# Mutations in a nanobody designed against the protease inhibitor Inh

An arginine on a target loop, met by glutamates and a tryptophan from the binder, marks this site on the protease inhibitor Inh from Hyphomicrobiales. Nearby, lysines and arginines border a hydrophobic patch on the target's strands. Nothing here has been assayed: all structures and effects on binding are computed.

Target sequence: MRTARLPSDRSPCRFLMPLIVLAVFAGAPARAEEPLSSVIADGKPWEMIVVKRKASNILVFRPDGGGTISDSLVSINPTWRAAPGGICIRPRPEEAEKCLQLTRTKAGIEASQNGKTVWVLKR

Starting nanobody (VHH): QVQLVETGGGLVQAGGSLRLSCAASGSVFILYEMGWFRQAPGKEREFVATIRWTGSKTYYADSVKGRFTISRDNGKNMVYLQMHSLKPEDTAIYYCAAEGRFRFNGSDDFEYWGQGTQVTVSS

Predicted starting complex, target first:
């Protein structure tokens, strides 16, 4: 015998607001809380700590997909793009793109590959 | 991307000396930490020495400390391994390797490798 309806989708009291549109608040932003690549790429400097050497560098990524990574001696101009759960970075035009997963932690934003943290961004 | 070519390997008697050279091309040399690694038949590849971008910081495996000297000439894009007091256990294929100062991957290995040069120390 078929069930006439599923009760899980019909809880009217869970529909707290008739203004469903505004319960989500300003558009798709409830789940569009910024991907971490967009948080990083705000045009402002981050301290970039390369974990293997505990070396401190300066990272600036911009919304247009450009940026700089530098230390006291040299600077490069990488490009970047968002990726699912992460960021892909081309360090220089002739180099292959490298993709990292991003995780926010108490230490800052960690970039990792295959479960190994490569660098940490701090502000 | 970086291309690395080793030269200077050969046969030498125990107690002798040998100088290995590594020519680097295809990228901006000061962006890279350079290193020497070696692999004896039937053994895992092992670390020998590394040298940072300007040459002021060097690191050595305990087994070669005091006998081997790593150096670099940034004007010629060259890395050297001067080996003294060679022992039969120094017999191996020696590899030049490079790793970018702004790291972008999670591998424990260096990013770029030469083809290797054979060093054989006879007793």
């Amino acid at each position: 015998m078929r069930t006439a309806r599923l009760p899980s989708d019909r809880s009217p009291c869970r529909f707290l607001m008739p203004l469903i549109v505004l319960a989500v608040f300003a558009g798709a932003p409830a789940r569009a809380e910024e991907p971490l690549s967009s948080v990083i790429a705000d045009g402002k400097p981050w301290e970039m700590i390369v974990v293997k050497r505990k070396a401190s560098n300066i990272l600036v990524f911009r919304p247009d997909g450009g940026g700089t990574i530098s230390d006291s001696l040299v600077s490069i101009n990488p490009t970047w793009r968002a990726a699912p759960g992460g960021i892909c970075i081309r360090p220089r035009p002739e180099e292959a793109e490298k993709c990292l997963q991003l995780t926010r932690t108490k230490a800052g934003i960690e970039a990792s590959q295959n479960g190994k943290t490569v660098w940490v961004l701090k502000r | 991307q970086v291309q690395l070519v080793e030269t200077g390997g050969g046969l030498v008697q125990a107690g002798g000396s040998l100088r290995l050279s590594c020519a680097a091309s295809g990228s901006v040399f000061i962006l890279y930490e350079m290193g020497w690694f070696r692999q004896a038949p039937g053994k895992e590849r092992e670390f020998v020495a590394t040298i940072r971008w300007t040459g002021s910081k060097t690191y050595y495996a305990d087994s070669v400390k005091g006998r081997f000297t790593i150096s670099r000439d940034n004007g010629k894009n060259m890395v050297y391994l001067q080996m003294h007091s060679l022992k039969p256990e120094d017999t191996a294929i020696y590899y030049c390797a490079a790793e970018g100062r702004f790291r972008f991957n999670g591998s424990d290995d260096f990013e770029y490798w030469g083809q290797g040069t054979q060093v054989t120390v006879s007793s």

Residues are numbered sequentially along each chain, not by an antibody scheme. The arginine is target Arg53, and the nanobody's CDR3 loop lays Phe102 and Phe104 on the hydrophobic patch. Each step mutates the parent, meaning the best binder so far, which is replaced only by a variant that outperforms it.

## 1. Positions 111 and 112

Glu111Leu + Tyr112Glu is a predicted loser for binding. In the parent's CDR3, Glu111 forms a salt bridge with target Lys98, while Tyr112 grazes target Glu95 and Lys98. Leucine cannot pair with a charge, and the new glutamate may repel Glu95. The variant has no reliable pose, however, and neither mutation can be singled out.

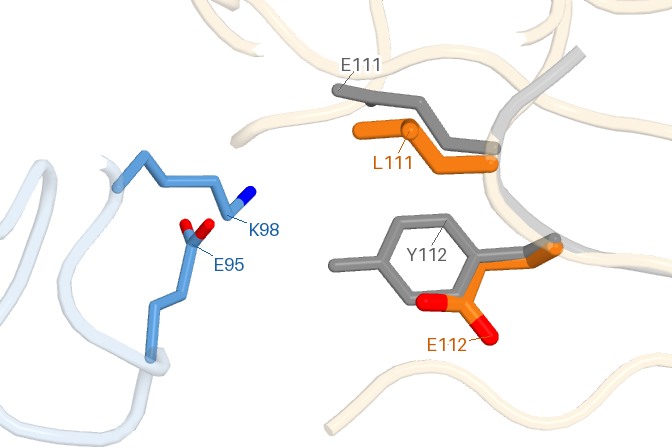
Glu111Leu + Tyr112Glu laid onto the parent's pose near target Glu95 and Lys98, with old side chains gray, new ones orange and target residues blue. These views use one predicted model apiece and draw its polar contacts as dashes; the text counts only contacts that most of the models share.

## 2. Positions 105 and 106

Asn105Lys + Gly106Asn pushes predicted binding sharply downward. In the parent's CDR3, Asn105 lightly touches target Gln113 and Val118, and the Gly106 backbone hydrogen-bonds to Gln113. The variant cannot be placed with confidence. Added positive charge near the target's lysines, or a side chain in place of flexible glycine, could be responsible.

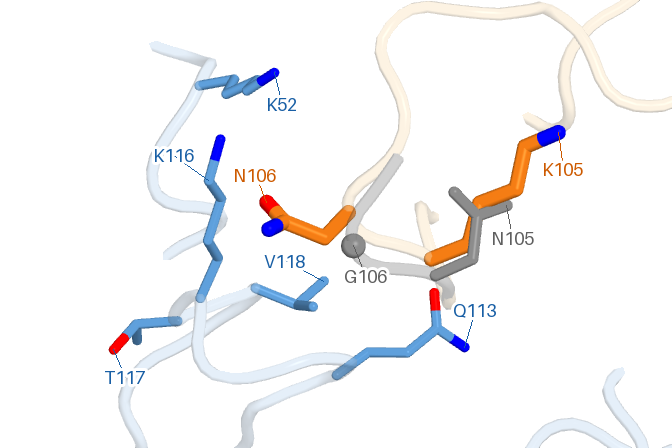
Asn105Lys + Gly106Asn near target Gln113, Lys116 and Val118.

## 3. Position 99

For Glu99Trp, the computed verdict is strongly destabilizing for binding. The parent's Glu99, in CDR3, lies against target Lys52 and Arg53 and forms salt bridges with both. Tryptophan is bulky and neutral, and no dependable pose remains, which suggests that this basic loop needs an acidic partner.

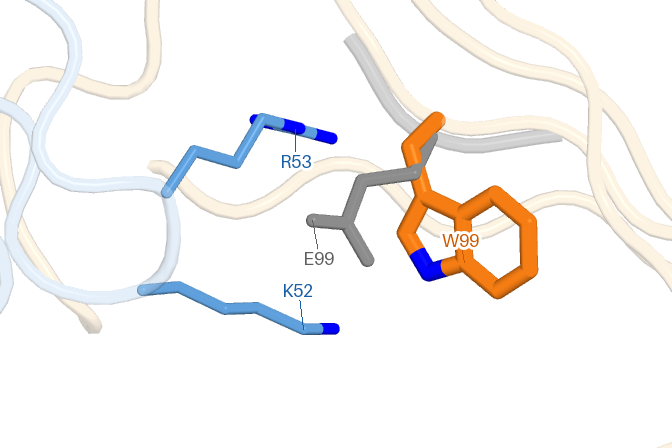
Glu99Trp laid onto the parent's pose beside target Lys52 and Arg53.

## 4. Position 28

With Val28Ile, predicted affinity shows no real departure from the parent, which is retained. Either side chain at this CDR1 position only brushes target Arg92, so the extra methylene apparently has little to engage. Binder Arg101 loses its packing against target Leu73 without evident cost.

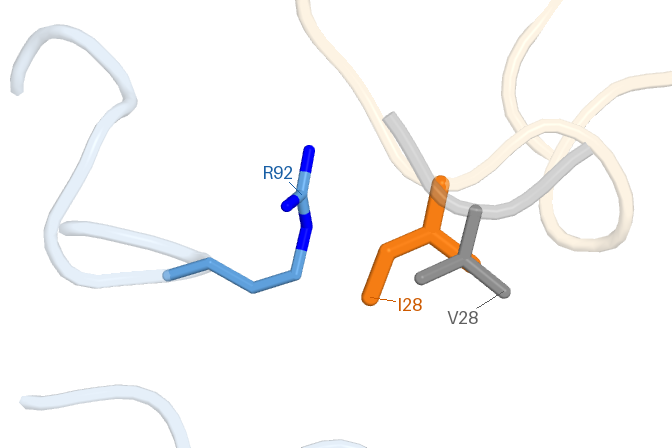
Val28Ile beside target Arg92.

## 5. Position 101

Arg101Gln comes out as a loser for modelled binding. The parent's CDR3 arginine forms a salt bridge with target Asp71 and rests against target Leu73 and Val74. Glutamine is shorter and uncharged, and the variant's pose is uncertain. The likeliest cause is the missing positive charge opposite Asp71.

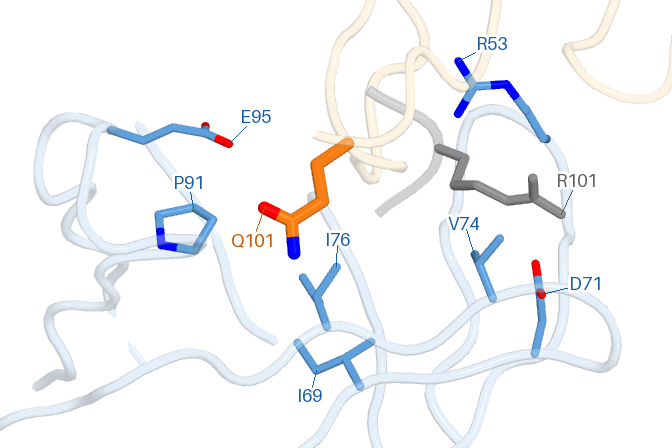
Arg101Gln laid onto the parent's pose near target Asp71, Val74 and Ile76.

## 6. Positions 54 and 100

Thr54Ser + Gly100Arg drives expected binding far downward. In the parent, CDR2 Thr54 skims target Leu73 and CDR3 Gly100 skims target Arg53. No trustworthy pose emerges for the variant. A long cation between target Arg53 and Arg92 is plausibly repelled, although the serine's contribution is not separated.

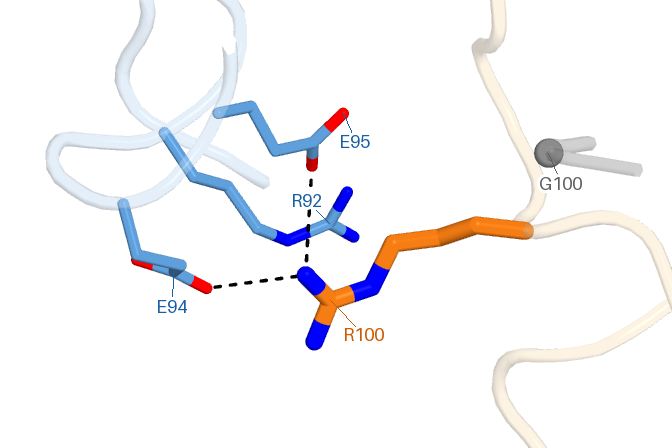
Gly100Arg near target Arg92, Glu94 and Glu95.

## 7. Position 102

Phe102Asn is judged heavily destabilizing for predicted binding. The parent's CDR3 ring nestles against target Ile69, Val74 and Ile76, and also meets target Asn57, Ser70 and Asp71. A small polar amide is poorly suited to covering that surface, and the variant has no convincing pose. The ring therefore appears to be a hydrophobic anchor.

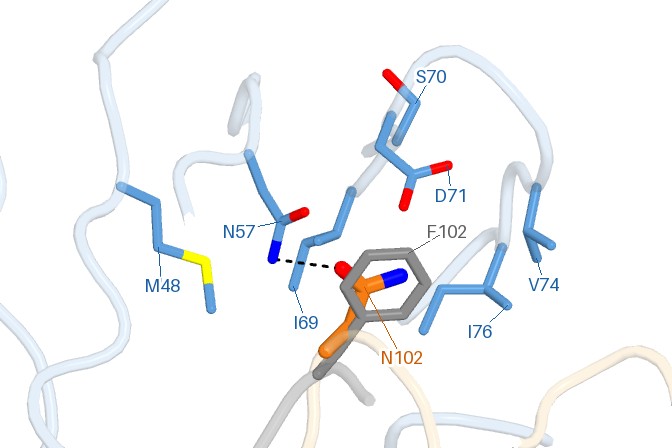
Phe102Asn among target Met48, Asn57, Ile69, Val74 and Ile76.

## 8. Positions 53 and 101

Trp53Ile + Arg101Leu brings a steep decline from the parent in computed affinity. The binder gives up both the CDR2 indole that lies against target Arg53 and the CDR3 charge that pairs with target Asp71. Its placement becomes unreliable. Step 5 suggests that losing the charge contributes, while the tryptophan's share is unknown.

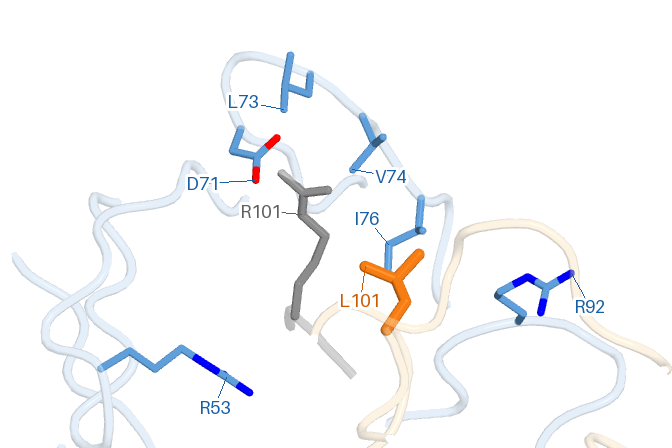
Arg101Leu laid onto the parent's pose near target Asp71, Leu73 and Val74.

## 9. Positions 107 and 111

Ser107Thr + Glu111Leu is predicted to be a heavy loser for binding. In the parent's CDR3, Ser107 makes only glancing contact with target Gln113, and Glu111 pairs with target Lys98. The variant's pose is unresolved. Leu111 recurs from step 1, so a hydrophobic residue may be unwelcome here, but the branched threonine could also disturb the loop.

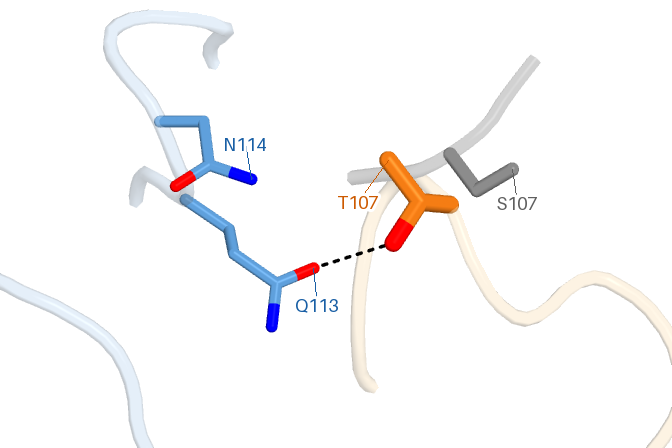
Ser107Thr beside target Gln113 and Asn114.

## 10. Positions 101 and 111

Arg101Lys + Glu111Asp moves predicted binding upward, and the variant becomes the parent. In CDR3, Lys101 preserves the salt bridge with target Asp71 and the packing against target Val74, but leaves target Leu73. Binder Trp53 and Thr54 now pack against that leucine. The shorter Asp111 makes no steady target contact, so the former bridge to target Lys98 appears dispensable.

Binder Arg103 also trades target Val118 for Val50, and binder Phe104 loses target Ile76. The slimmer lysine may let CDR2 settle closer, but the gain cannot be assigned to either mutation.

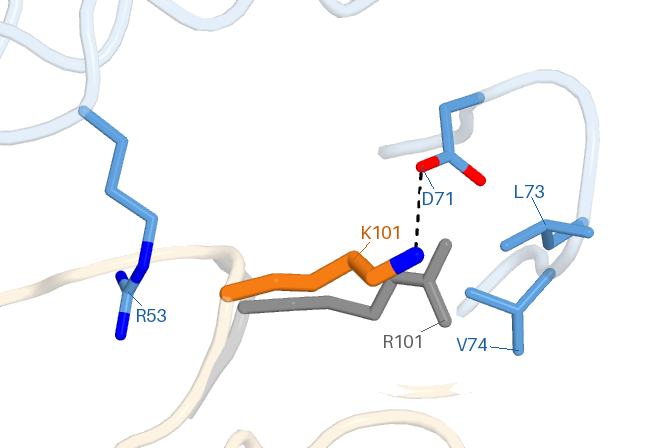
Arg101Lys near target Arg53, Asp71, Leu73 and Val74.

## 11. Position 106

The modelled verdict on Gly106Tyr is destabilizing for binding. This CDR3 position keeps its backbone hydrogen bond to target Gln113, and the new ring lies against target Lys116. However, binder Asp108 loses its salt bridge to that lysine, and binder Gly100 loses a backbone hydrogen bond to target Arg53. These losses seem to outweigh the additions, which include binder Phe104 regaining target Ile76 and binder Ser107 making a backbone hydrogen bond to target Lys52.

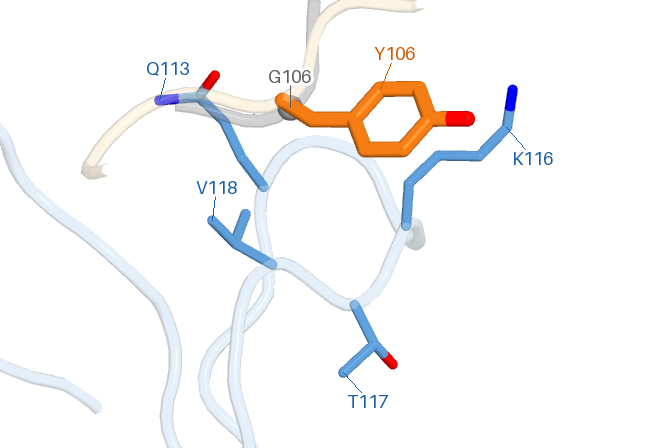
Gly106Tyr beside target Gln113, Lys116 and Val118.

## 12. Positions 56 and 106

For Ser56Thr + Gly106Tyr, expected affinity declines from the parent. Position 56, in CDR2, has no steady target contact before or after. Binder Tyr106 again rests on target Lys116 while binder Asp108 loses its bridge there, and binder Trp53 leaves target Leu73. The resemblance to step 11 points to the tyrosine.

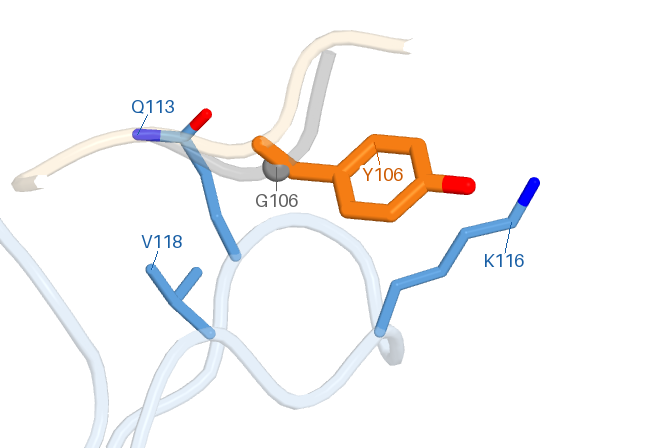
Gly106Tyr with target Gln113, Lys116 and Val118.

## 13. Position 105

Asn105Asp ranks as a major loser for predicted binding. The CDR3 asparagine only grazes target Gln113 and Val118, whereas aspartate forms a salt bridge with target Lys98. Binder Phe104 gains target Ile76, and binder Gly106 gains a backbone hydrogen bond to target Lys116.

Elsewhere, target Arg53 loses packing from binder Glu99 and its hydrogen bond with binder Gly100, and binder Trp53 leaves target Leu73. The new bridge may pull the loop out of position, although the contacts do not readily explain so large a fall.

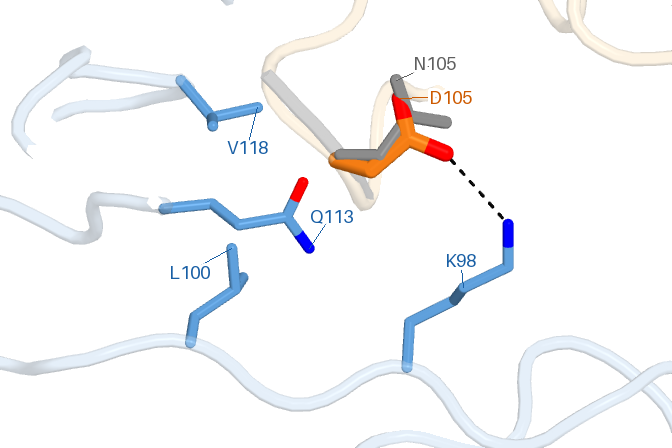
Asn105Asp near target Lys98, Leu100, Gln113 and Val118.

## 14. Positions 100 and 106

Gly100Phe + Gly106Tyr shifts computed binding downward. In CDR3, Phe100 exchanges the backbone hydrogen bond to target Arg53 for packing against target Ile76, and Tyr106 again lies on target Lys116. Binder Arg52 gains a hydrogen bond to the backbone of target Arg53, but binder Trp53 loses target Arg53 and Leu73, and binder Glu99 stops packing against target Lys52. Since the tyrosine alone is already unfavorable, the phenylalanine's own effect is unclear.

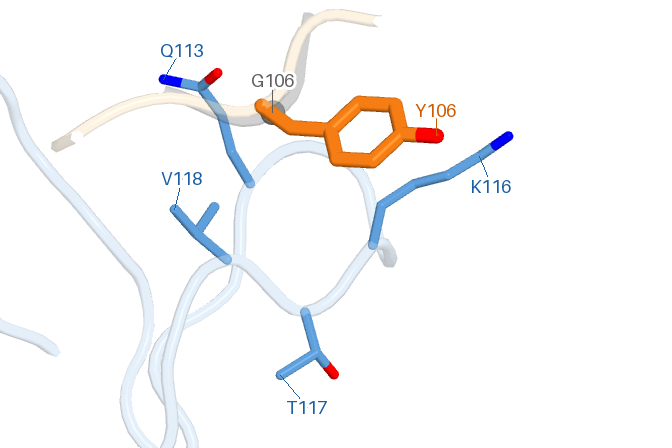
Gly106Tyr near target Gln113, Lys116, Thr117 and Val118.

## 15. Position 99

Glu99Arg is predicted to be severely destabilizing for binding. It reverses the CDR3 charge that pairs with target Lys52 and Arg53, and no credible pose is found. Together with step 3, this implies that the salt bridges made by the glutamate are central to the interface.

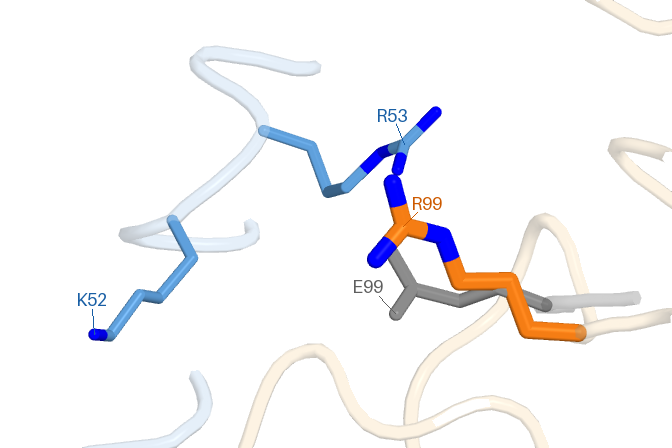
Glu99Arg beside target Lys52 and Arg53.

## 16. Position 100

With Gly100Asp, predicted affinity improves on the parent, and the mutation is carried forward. The CDR3 aspartate gives up glycine's backbone hydrogen bond to target Arg53 and forms a salt bridge with target Arg92, despite the like charge of nearby target Glu95. Binder Glu33 now packs against target Arg53, while binder Phe102 reaches target Met48 and makes a backbone hydrogen bond to target Trp119. A short acid probably suits this position because it pairs with the arginine while letting the neighboring ring seat more fully.

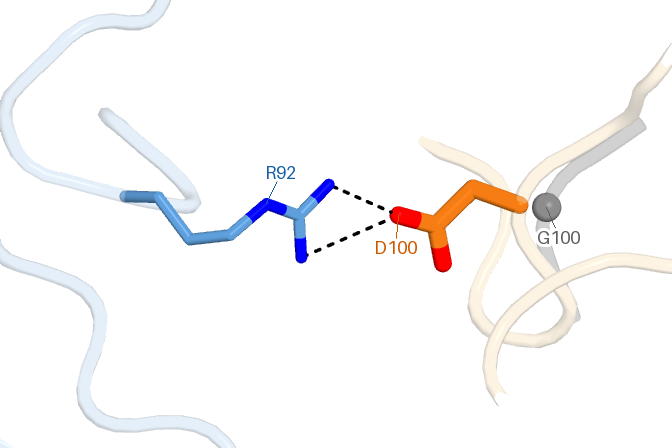
Gly100Asp beside target Arg92.

## The resulting design

The best design carries Gly100Asp + Arg101Lys + Glu111Asp, from steps 10 and 16. Its predicted binding is far better than that of the starting nanobody, and its modelled interface is moderately confident.

Final sequence: QVQLVETGGGLVQAGGSLRLSCAASGSVFILYEMGWFRQAPGKEREFVATIRWTGSKTYYADSVKGRFTISRDNGKNMVYLQMHSLKPEDTAIYYCAAEDKFRFNGSDDFDYWGQGTQVTVSS

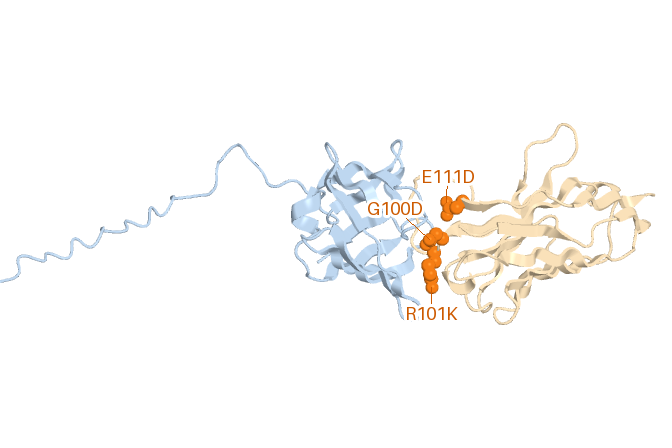
The final complex, with the target pale blue, the binder pale orange and the side chains of Gly100Asp + Arg101Lys + Glu111Asp as orange spheres.

## What the target wants

The predictions favor a CDR3 that matches local charges around a hydrophobic core. Binder position 99 calls for an acid facing target Lys52 and Arg53, position 100 for a short acid facing target Arg92, and position 101 for a cation facing target Asp71. Position 102 favors a large hydrophobic ring against target Ile69, Val74 and Ile76.

Binder Phe104 extends that core toward target Ile89, Pro91 and Trp119. At the edges, binder Glu33 and Trp53 hold target Arg53, and binder Asp108 pairs with target Lys116. These residues recur in the modelled interface, though none is mutated alone.

The predictions disfavor a bulky neutral or basic residue at binder position 99, loss of charge at 101, a small polar residue at 102, aspartate at 105 and tyrosine at 106. Arginine at 100 and leucine at 111 are suspect, but appear only in combinations. Added packing or a new salt bridge is expected to help only when the surrounding interface holds together.